# Reshaping a nanobody against a MerR-type helix-turn-helix domain

The target is a bacterial protein with a MerR-type helix-turn-helix domain, a fold commonly used to bind DNA.

Target sequence: MRTYSISEAARLLGVDRRTLHRWIRNKLVPEPAVQVISGVRLRFWSEADLAKLRRHKAARYWGKGKRTKTKGQRDD

The site combines a polar helical face, including Ser7, Glu8, Arg11, Arg17, Arg18 and His21, with a greasier pair of strands carrying Ile37, Val40, Leu42 and Phe44.

Starting nanobody: QVQLQESGGGLVQAGGSLRLSCAASGRLSSDAIMGWFRQAPGKEREFVAAIELLDGSTYDADSVKGRFAISRDNAKNTVYLQMNSLKPEDTAVYYCAAGDDNVLMVVLGKVDYWGQGTQVTVSS

The two are predicted to dock like this:
């Protein structure tokens, strides 16, 4: 099964990692599963989880005007 | 075009503490990840710790968890590795590293910039 790191998800969705961590903290999206790689605990999402992230992003931008897509910009 | 300069290495007795610094010169993106690796004689370079510059999230190897702490000072483009309860097996050359916003790549040592290294020697 394909898995996605938080960094991969950020790039794929065009959402900075700070926003994704906020969504996790506030339980707006599924928590990523933990894997240990090279003695480090890392967190990954499944394909189904990524789809939920995409739906959450889409709902957030519904009806909004155009936004700047620069990485690192404020994003609520 | 980014240069990493480590400092703070040296000789310390087992059980002691040491703080490493790594100053970055040049431009790193605000979401860069900086970290530390180490290489003991005859061994492969191994991951120690990393920190995301954007939000301060940290990652530690199990071998140093609870003993080492990574931190950052974004105003000075500097990261620190506080090393406590040092053991002889912590003896190594410690390298600063900087990579993009992909924490997995940084943990695997696939980074854009390496420092020259600083020697840490822990005597028994």
């Amino acid at each position: 099964m394909r898995t996605y790191s938080i960094s991969e998800a950020a790039r794929l969705l065009g959402v900075d990692r700070r926003t994704l961590h906020r969504w996790i903290r506030n339980k707006l999206v599924p928590e990523p599963a933990v894997q240990v790689i090279s003695g480090v605990r890392l967190r990954f999402w499944s394909e189904a989880d990524l789809a939920k992230l995409r739906r959450h992003k889409a709902a957030r931008y519904w009806g909004k005007g155009k936004r700047t897509k620069t990485k690192g910009q404020r994003d609520d | 075009q980014v240069q990493l300069q480590e400092s703070g290495g040296g000789l310390v007795q087992a059980g002691g503490s040491l703080r490493l610094s790594c100053a970055a010169s040049g431009r790193l993106s605000s979401d860069a990840i900086m970290g530390w690796f180490r290489q003991a004689p005859g061994k492969e370079r191994e991951f120690v710790a990393a920190i995301e510059l954007l939000d301060g999230s940290t990652y530690d190897a199990d071998s140093v968890k609870g003993r080492f702490a990574i931190s950052r000072d974004n105003a000075k483009n500097t990261v620190y590795l506080q090393m406590n309860s040092l053991k002889p097996e912590d003896t190594a050359v410690y390298y600063c590293a900087a990579g993009d916003d992909n924490v997995l790549m940084v943990v695997l040592g696939k980074v854009d910039y390496w420092g020259q290294g600083t020697q840490v020697t822990v005597s028994s």

Numbering runs sequentially along each chain and follows no antibody scheme. Nothing here has been assayed, so every structure and every effect on binding is a model's prediction.

At the start, the binder's Glu52 forms a salt bridge with the target's Arg17, and the Asp101 backbone hydrogen-bonds to the target's Ser7. The binder's Phe47, Tyr59, Val103, Leu104 and Val107 rest on the strands, while Asp62 makes a backbone hydrogen bond with the target's Gly39.

## 1. V107S

Checked in silico, V107S looks like a downgrade. Val107, in CDR3, lies against the target's Val40, and with serine the complex cannot be placed reliably. A small polar side chain probably covers this greasy surface too poorly.

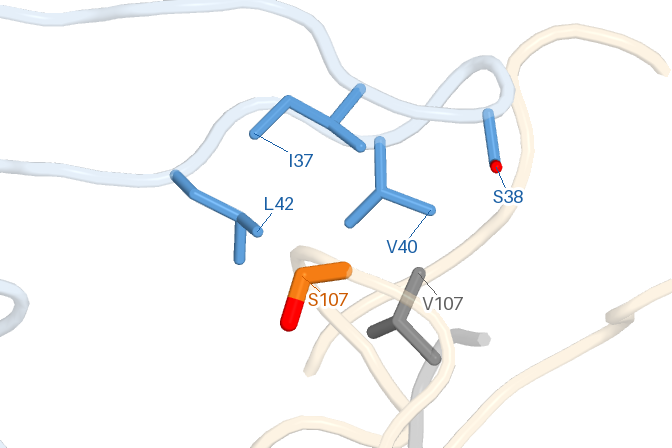
V107S on the earlier pose near target Ile37, Val40 and Leu42, with the old side chain gray, the new one orange and target residues blue. The close-ups each come from a single predicted structure, whose polar contacts are dashed; the text goes by what most predictions agree on, which may be fewer bonds.

## 2. D31L + E52Y + D101V

Taken together, D31L + E52Y + D101V appear to disfavor binding in the model. No dependable pose emerges. Three binder acids disappear: Asp31 in CDR1, which grazes the target's Arg17, Glu52 in CDR2, which pairs with it, and Asp101 in CDR3. Losing them beside an arginine-rich face is plausibly costly, but their shares cannot be separated.

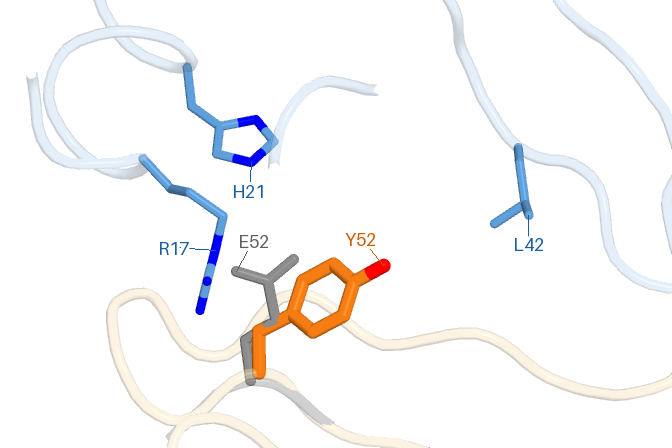
E52Y on the earlier pose, with target Arg17, His21 and Leu42.

## 3. D101K

Predicted binding for the D101K mutant seems level with the best design so far. The backbone hydrogen bond to the target's Ser7 goes, and lysine finds no lasting partner. Meanwhile the binder's Asp55 and Ser57 engage the target's Arg17, perhaps compensating. The starting design stays.

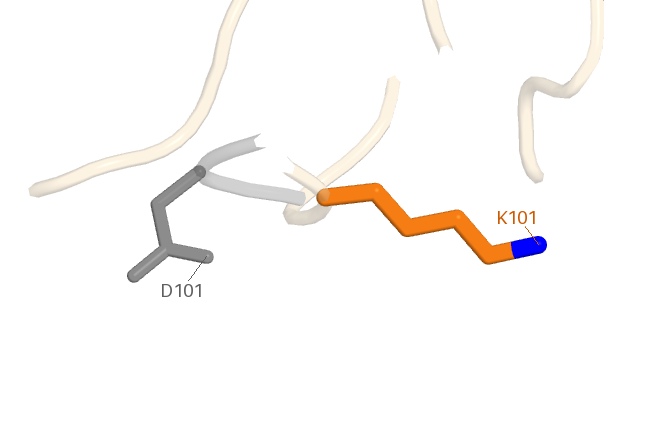
D101K with the old binder laid onto the new pose, and no target residue close enough to draw.

## 4. V103F

Modelled, V103F looks like a step down. Val103 in CDR3 sits against the target's Leu42, and phenylalanine leaves the docking uncertain. Both side chains are hydrophobic, so the likely problem is fitting a ring into a valine's space.

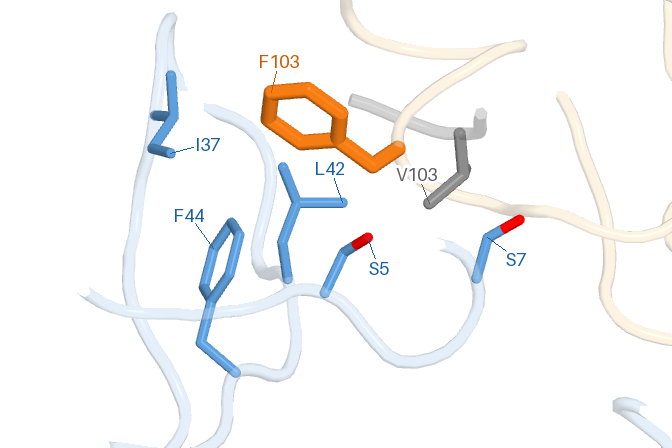
V103F among target Ser5, Ser7, Ile37, Leu42 and Phe44.

## 5. Y59I + D101R + V107D

As a set, Y59I + D101R + V107D are predicted to disfavor binding. The binder's Tyr59 and Val107 cover the target's Leu42 and Val40, and Asp101 bonds to its Ser7; the mutant has no convincing pose. A charge against Val40 is a reasonable suspect, given the serine result, though the other edits may contribute.

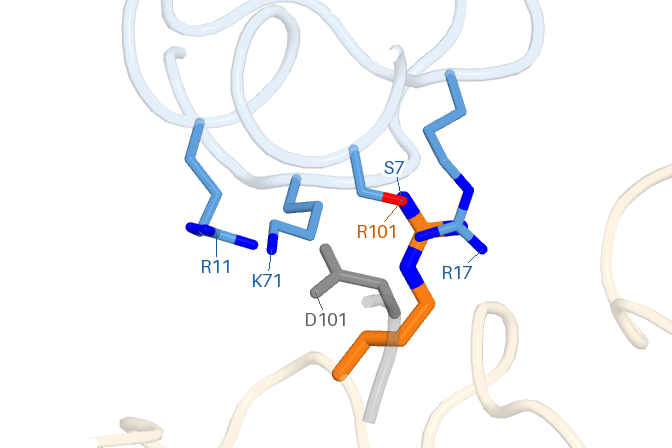
D101R on the earlier pose, with target Ser7, Arg11, Arg17 and Lys71.

## 6. N102R

Computed binding for N102R seems weaker than for the best design so far. Asn102 in CDR3 only brushes the target's Ser7 and Arg11, yet arginine unsettles the whole complex. A long, positive side chain probably sits badly among the target's own arginines.

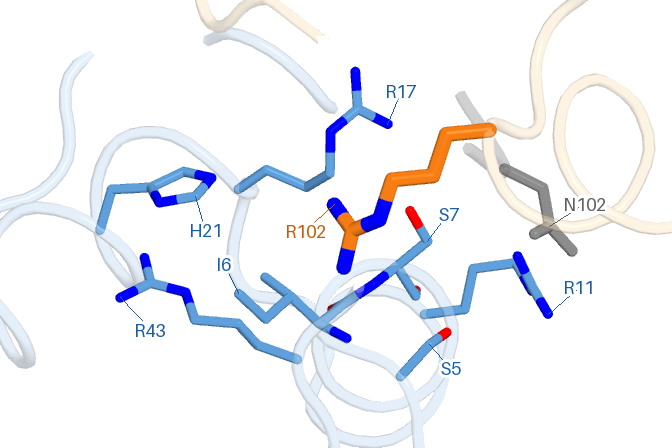
N102R on the earlier pose, with target Ser7, Arg11, Arg17, Arg43 and their neighbors.

## 7. I33V + E52I + L108F

In silico, I33V + E52I + L108F looks like a loss, and its placement is unreliable. Beforehand, the binder's Ile33 has no stable contact and Leu108 skims the target's Ile37 and Ser38. Removing Glu52's salt bridge to the target's Arg17 is the clearest chemical cost, although that edit is not isolated.

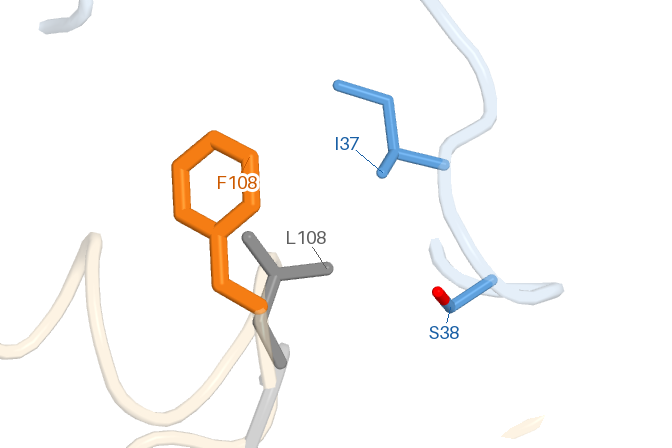
L108F on the earlier pose, beside target Ile37 and Ser38.

## 8. S57Q

Taken on its own, S57Q appears to favor binding in the model. Ser57 in CDR2 hardly reaches the target's His21, whereas the longer glutamine hydrogen-bonds to its Arg17. The pose shifts. The binder's Glu52 trades its salt bridge for a hydrogen bond to the target's Ser7, which Asp55 also engages. The binder's Asp101 leaves Ser7 and approaches the like-charged target Glu8.

The added reach presumably helps, but the gain belongs to the whole rearrangement. S57Q is carried forward.

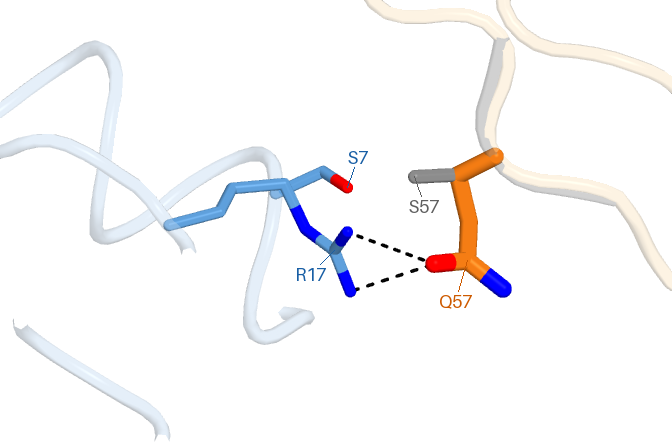
S57Q with the old binder laid onto the new pose, showing target Ser7 and Arg17.

## 9. A32P

Predicted binding for A32P seems far weaker than for the best design so far. Ala32 in CDR1 holds no steady contact, so the contacts do not explain why the pose becomes uncertain. Proline restricts the backbone, perhaps in a way this arrangement cannot accommodate.

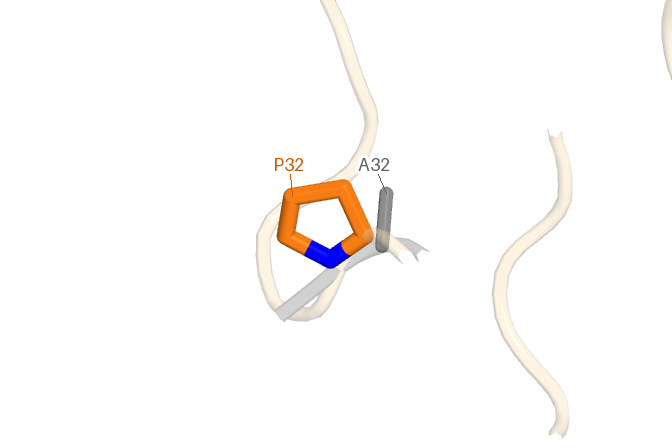
A32P on the earlier pose, with no target residue close enough to draw.

## 10. L54I + D55S + N102V

Checked computationally, L54I + D55S + N102V looks like a large upgrade. In CDR2, Leu54 only grazes the target's Arg11, while Ile54 rests on its Arg18. Ser55 gives up the aspartate's bonds to the target's Ser7 and Arg17 and lightly touches Arg18 and His21. In CDR3, Asn102 sits loosely by the target's Arg2 and Glu8, while Val102 settles against its Leu42.

The pose shifts again. The binder's Glu52 leaves Ser7 and recovers its salt bridge with Arg17, which now also meets the binder's Ile33 and the Asp31 backbone. Gln57 lets go of Arg17, and Asp101 escapes Glu8. Better nonpolar contact and charge pairing probably both matter, but no single edit can take the credit. All three are kept.

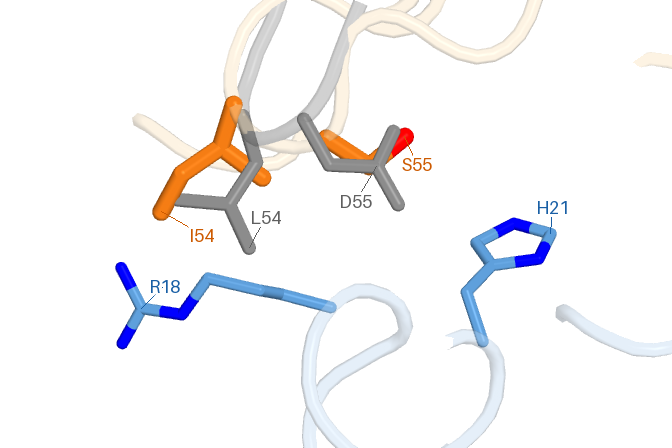
D55S and L54I with the old binder laid onto the new pose, showing target Arg18 and His21.

## 11. Q57T

By itself, Q57T is predicted to disfavor binding. The binder's Gln57 now lies against the target's His21, and threonine loses that contact. Like the original serine, it seems too short for this position.

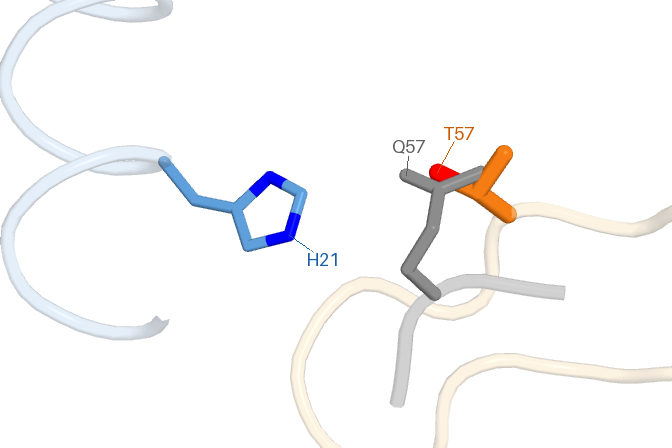
Q57T beside target His21.

## 12. E52D + D101T + V102F

Modelled binding for E52D + D101T + V102F seems much weaker than for the best design so far, with no trustworthy pose. The binder's Glu52 bridges to the target's Arg17 and hydrogen-bonds to His21; aspartate keeps the charge but shortens the reach. Asp101 now pairs with the target's Arg11 and contacts Ser5 and Ser7, and threonine cannot keep that charge pair. Phe102 adds bulk where valine meets the target's Leu42. Any of these could be responsible.

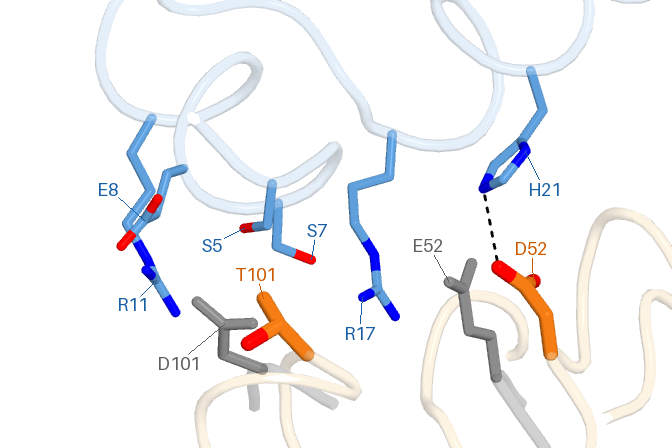
D101T and E52D with target Ser5, Ser7, Glu8, Arg11, Arg17 and His21.

## 13. A32P

Checked in silico on the current design, A32P looks like an upgrade. Proline, like alanine, only brushes the target's Arg17. The change is next door, where the binder's Asp31 now lies against Arg17, forms a salt bridge with it and hydrogen-bonds to its backbone.

This same edit fared far worse in mutant 9. A stiffer CDR1 probably helps only once the pose brings Asp31 within reach of its partner. Pro32 is carried forward.

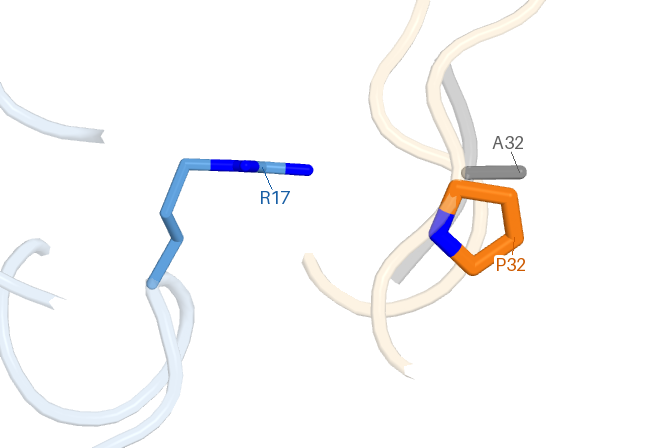
A32P beside target Arg17.

## 14. P32D + I54W + D101R

Together, P32D + I54W + D101R appear to disfavor binding strongly in the model, and the docking becomes unreliable. The binder loses the proline beside Asp31, puts a large ring where Ile54 meets the target's Arg18, and reverses the charge paired with the target's Arg11. Each is a plausible liability, and none is isolated.

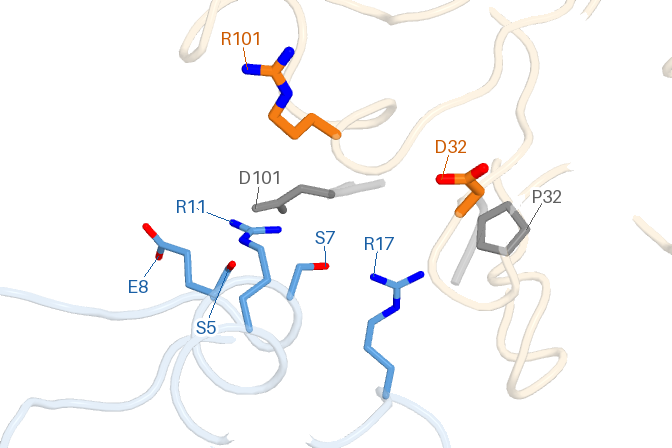
D101R and P32D on the earlier pose, with target Ser5, Ser7, Glu8, Arg11 and Arg17.

## 15. G109A

Predicted binding for G109A seems about equal to that of the best design so far. Neither residue at this CDR3 position keeps a contact with the target, so the extra methyl apparently has little to do. Glycine stays.

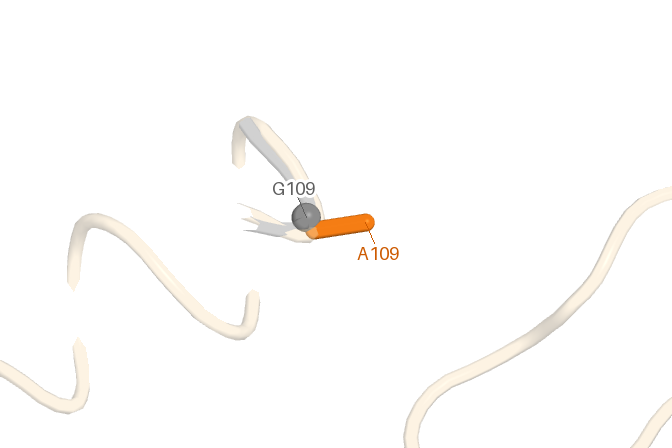
G109A, with no target residue close enough to draw.

## 16. D31N + E52K + D101F

Computed, D31N + E52K + D101F looks like a severe downgrade, without a credible pose. The binder's Asp31 and Glu52 both pair with the target's Arg17, and Asp101 with its Arg11. The mutant removes all three charges and puts a lysine near Arg17. Lost charge complementarity is the natural reading, though it cannot be pinned on one position.

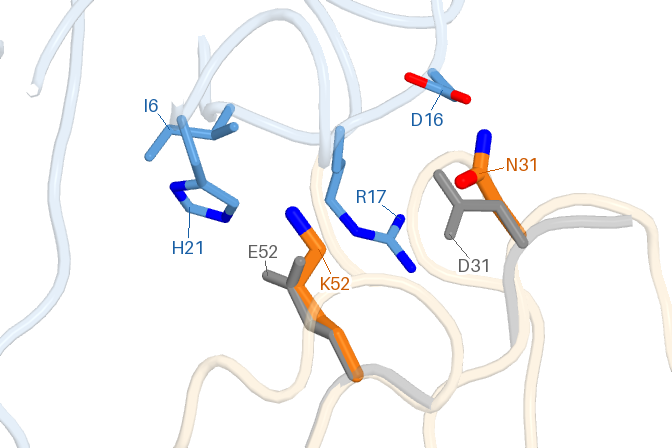
E52K and D31N on the earlier pose, with target Ile6, Asp16, Arg17 and His21.

## 17. V107T

On its own, V107T appears binding-neutral in the model. The binder's Val107 now rests on the target's Ile37, and threonine does the same. It keeps the branched shape that serine lacks, which may explain the tolerance, although serine was tried in a different pose. Valine stays.

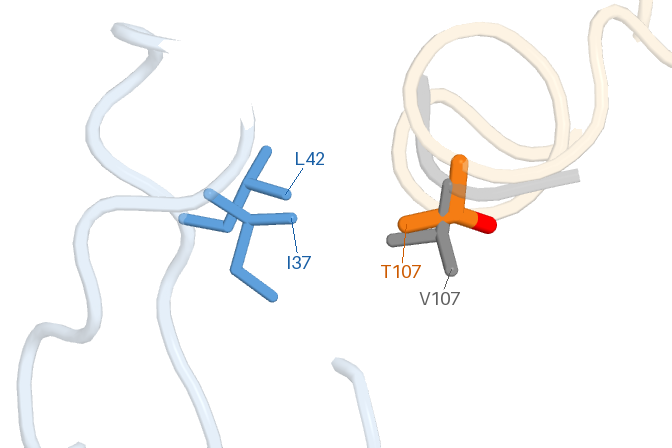
V107T beside target Ile37 and Leu42.

## What this target wants from a binder

The best design overall is mutant 13, carrying A32P + L54I + D55S + S57Q + N102V. It is predicted to bind far better than the start, with a confidently modelled interface.

Final sequence: QVQLQESGGGLVQAGGSLRLSCAASGRLSSDPIMGWFRQAPGKEREFVAAIELISGQTYDADSVKGRFAISRDNAKNTVYLQMNSLKPEDTAVYYCAAGDDVVLMVVLGKVDYWGQGTQVTVSS

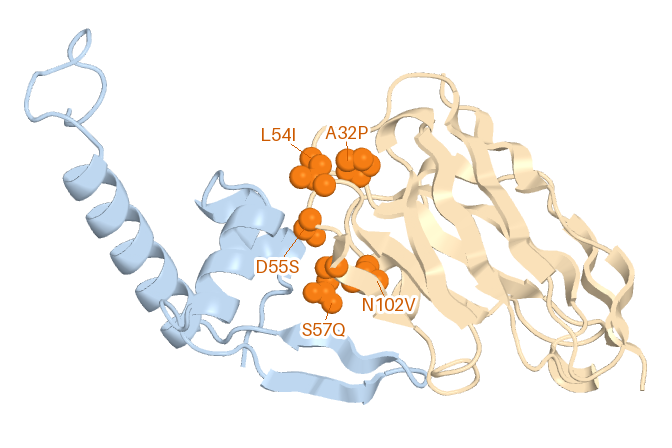
The final complex, with the target pale blue, the binder pale orange and side chains that differ from the start as orange spheres.

On the helical face, the predictions favor acids that reach the target's arginines: the binder's Asp31 and Glu52 at Arg17, and Asp101 at Arg11. The binder's Ile33 and Asp100 backbone also meet Arg17, and Pro32 helps in this pose. Binder Ile54 and Ser55 lie against the target's Arg18, while position 57 seems to need glutamine's length to reach His21.

On the strands, the predictions favor mostly compact nonpolar side chains. The binder's Val103 meets the target's Leu42 and Phe44, Val106 meets Val40 and Leu42, and Val107 meets Ile37, where threonine also serves. From the framework, Phe47 covers the target's Val40 and Asp62 holds the Gly39 backbone.

The predictions argue against arginine at binder position 102, phenylalanine at 103, serine at 107 and threonine at 57. They also discourage replacing the arginine-facing acids, though that evidence comes from combined edits, and Asp101 could become lysine in the starting pose. As with Pro32, a side chain's value depends on the pose it finds itself in.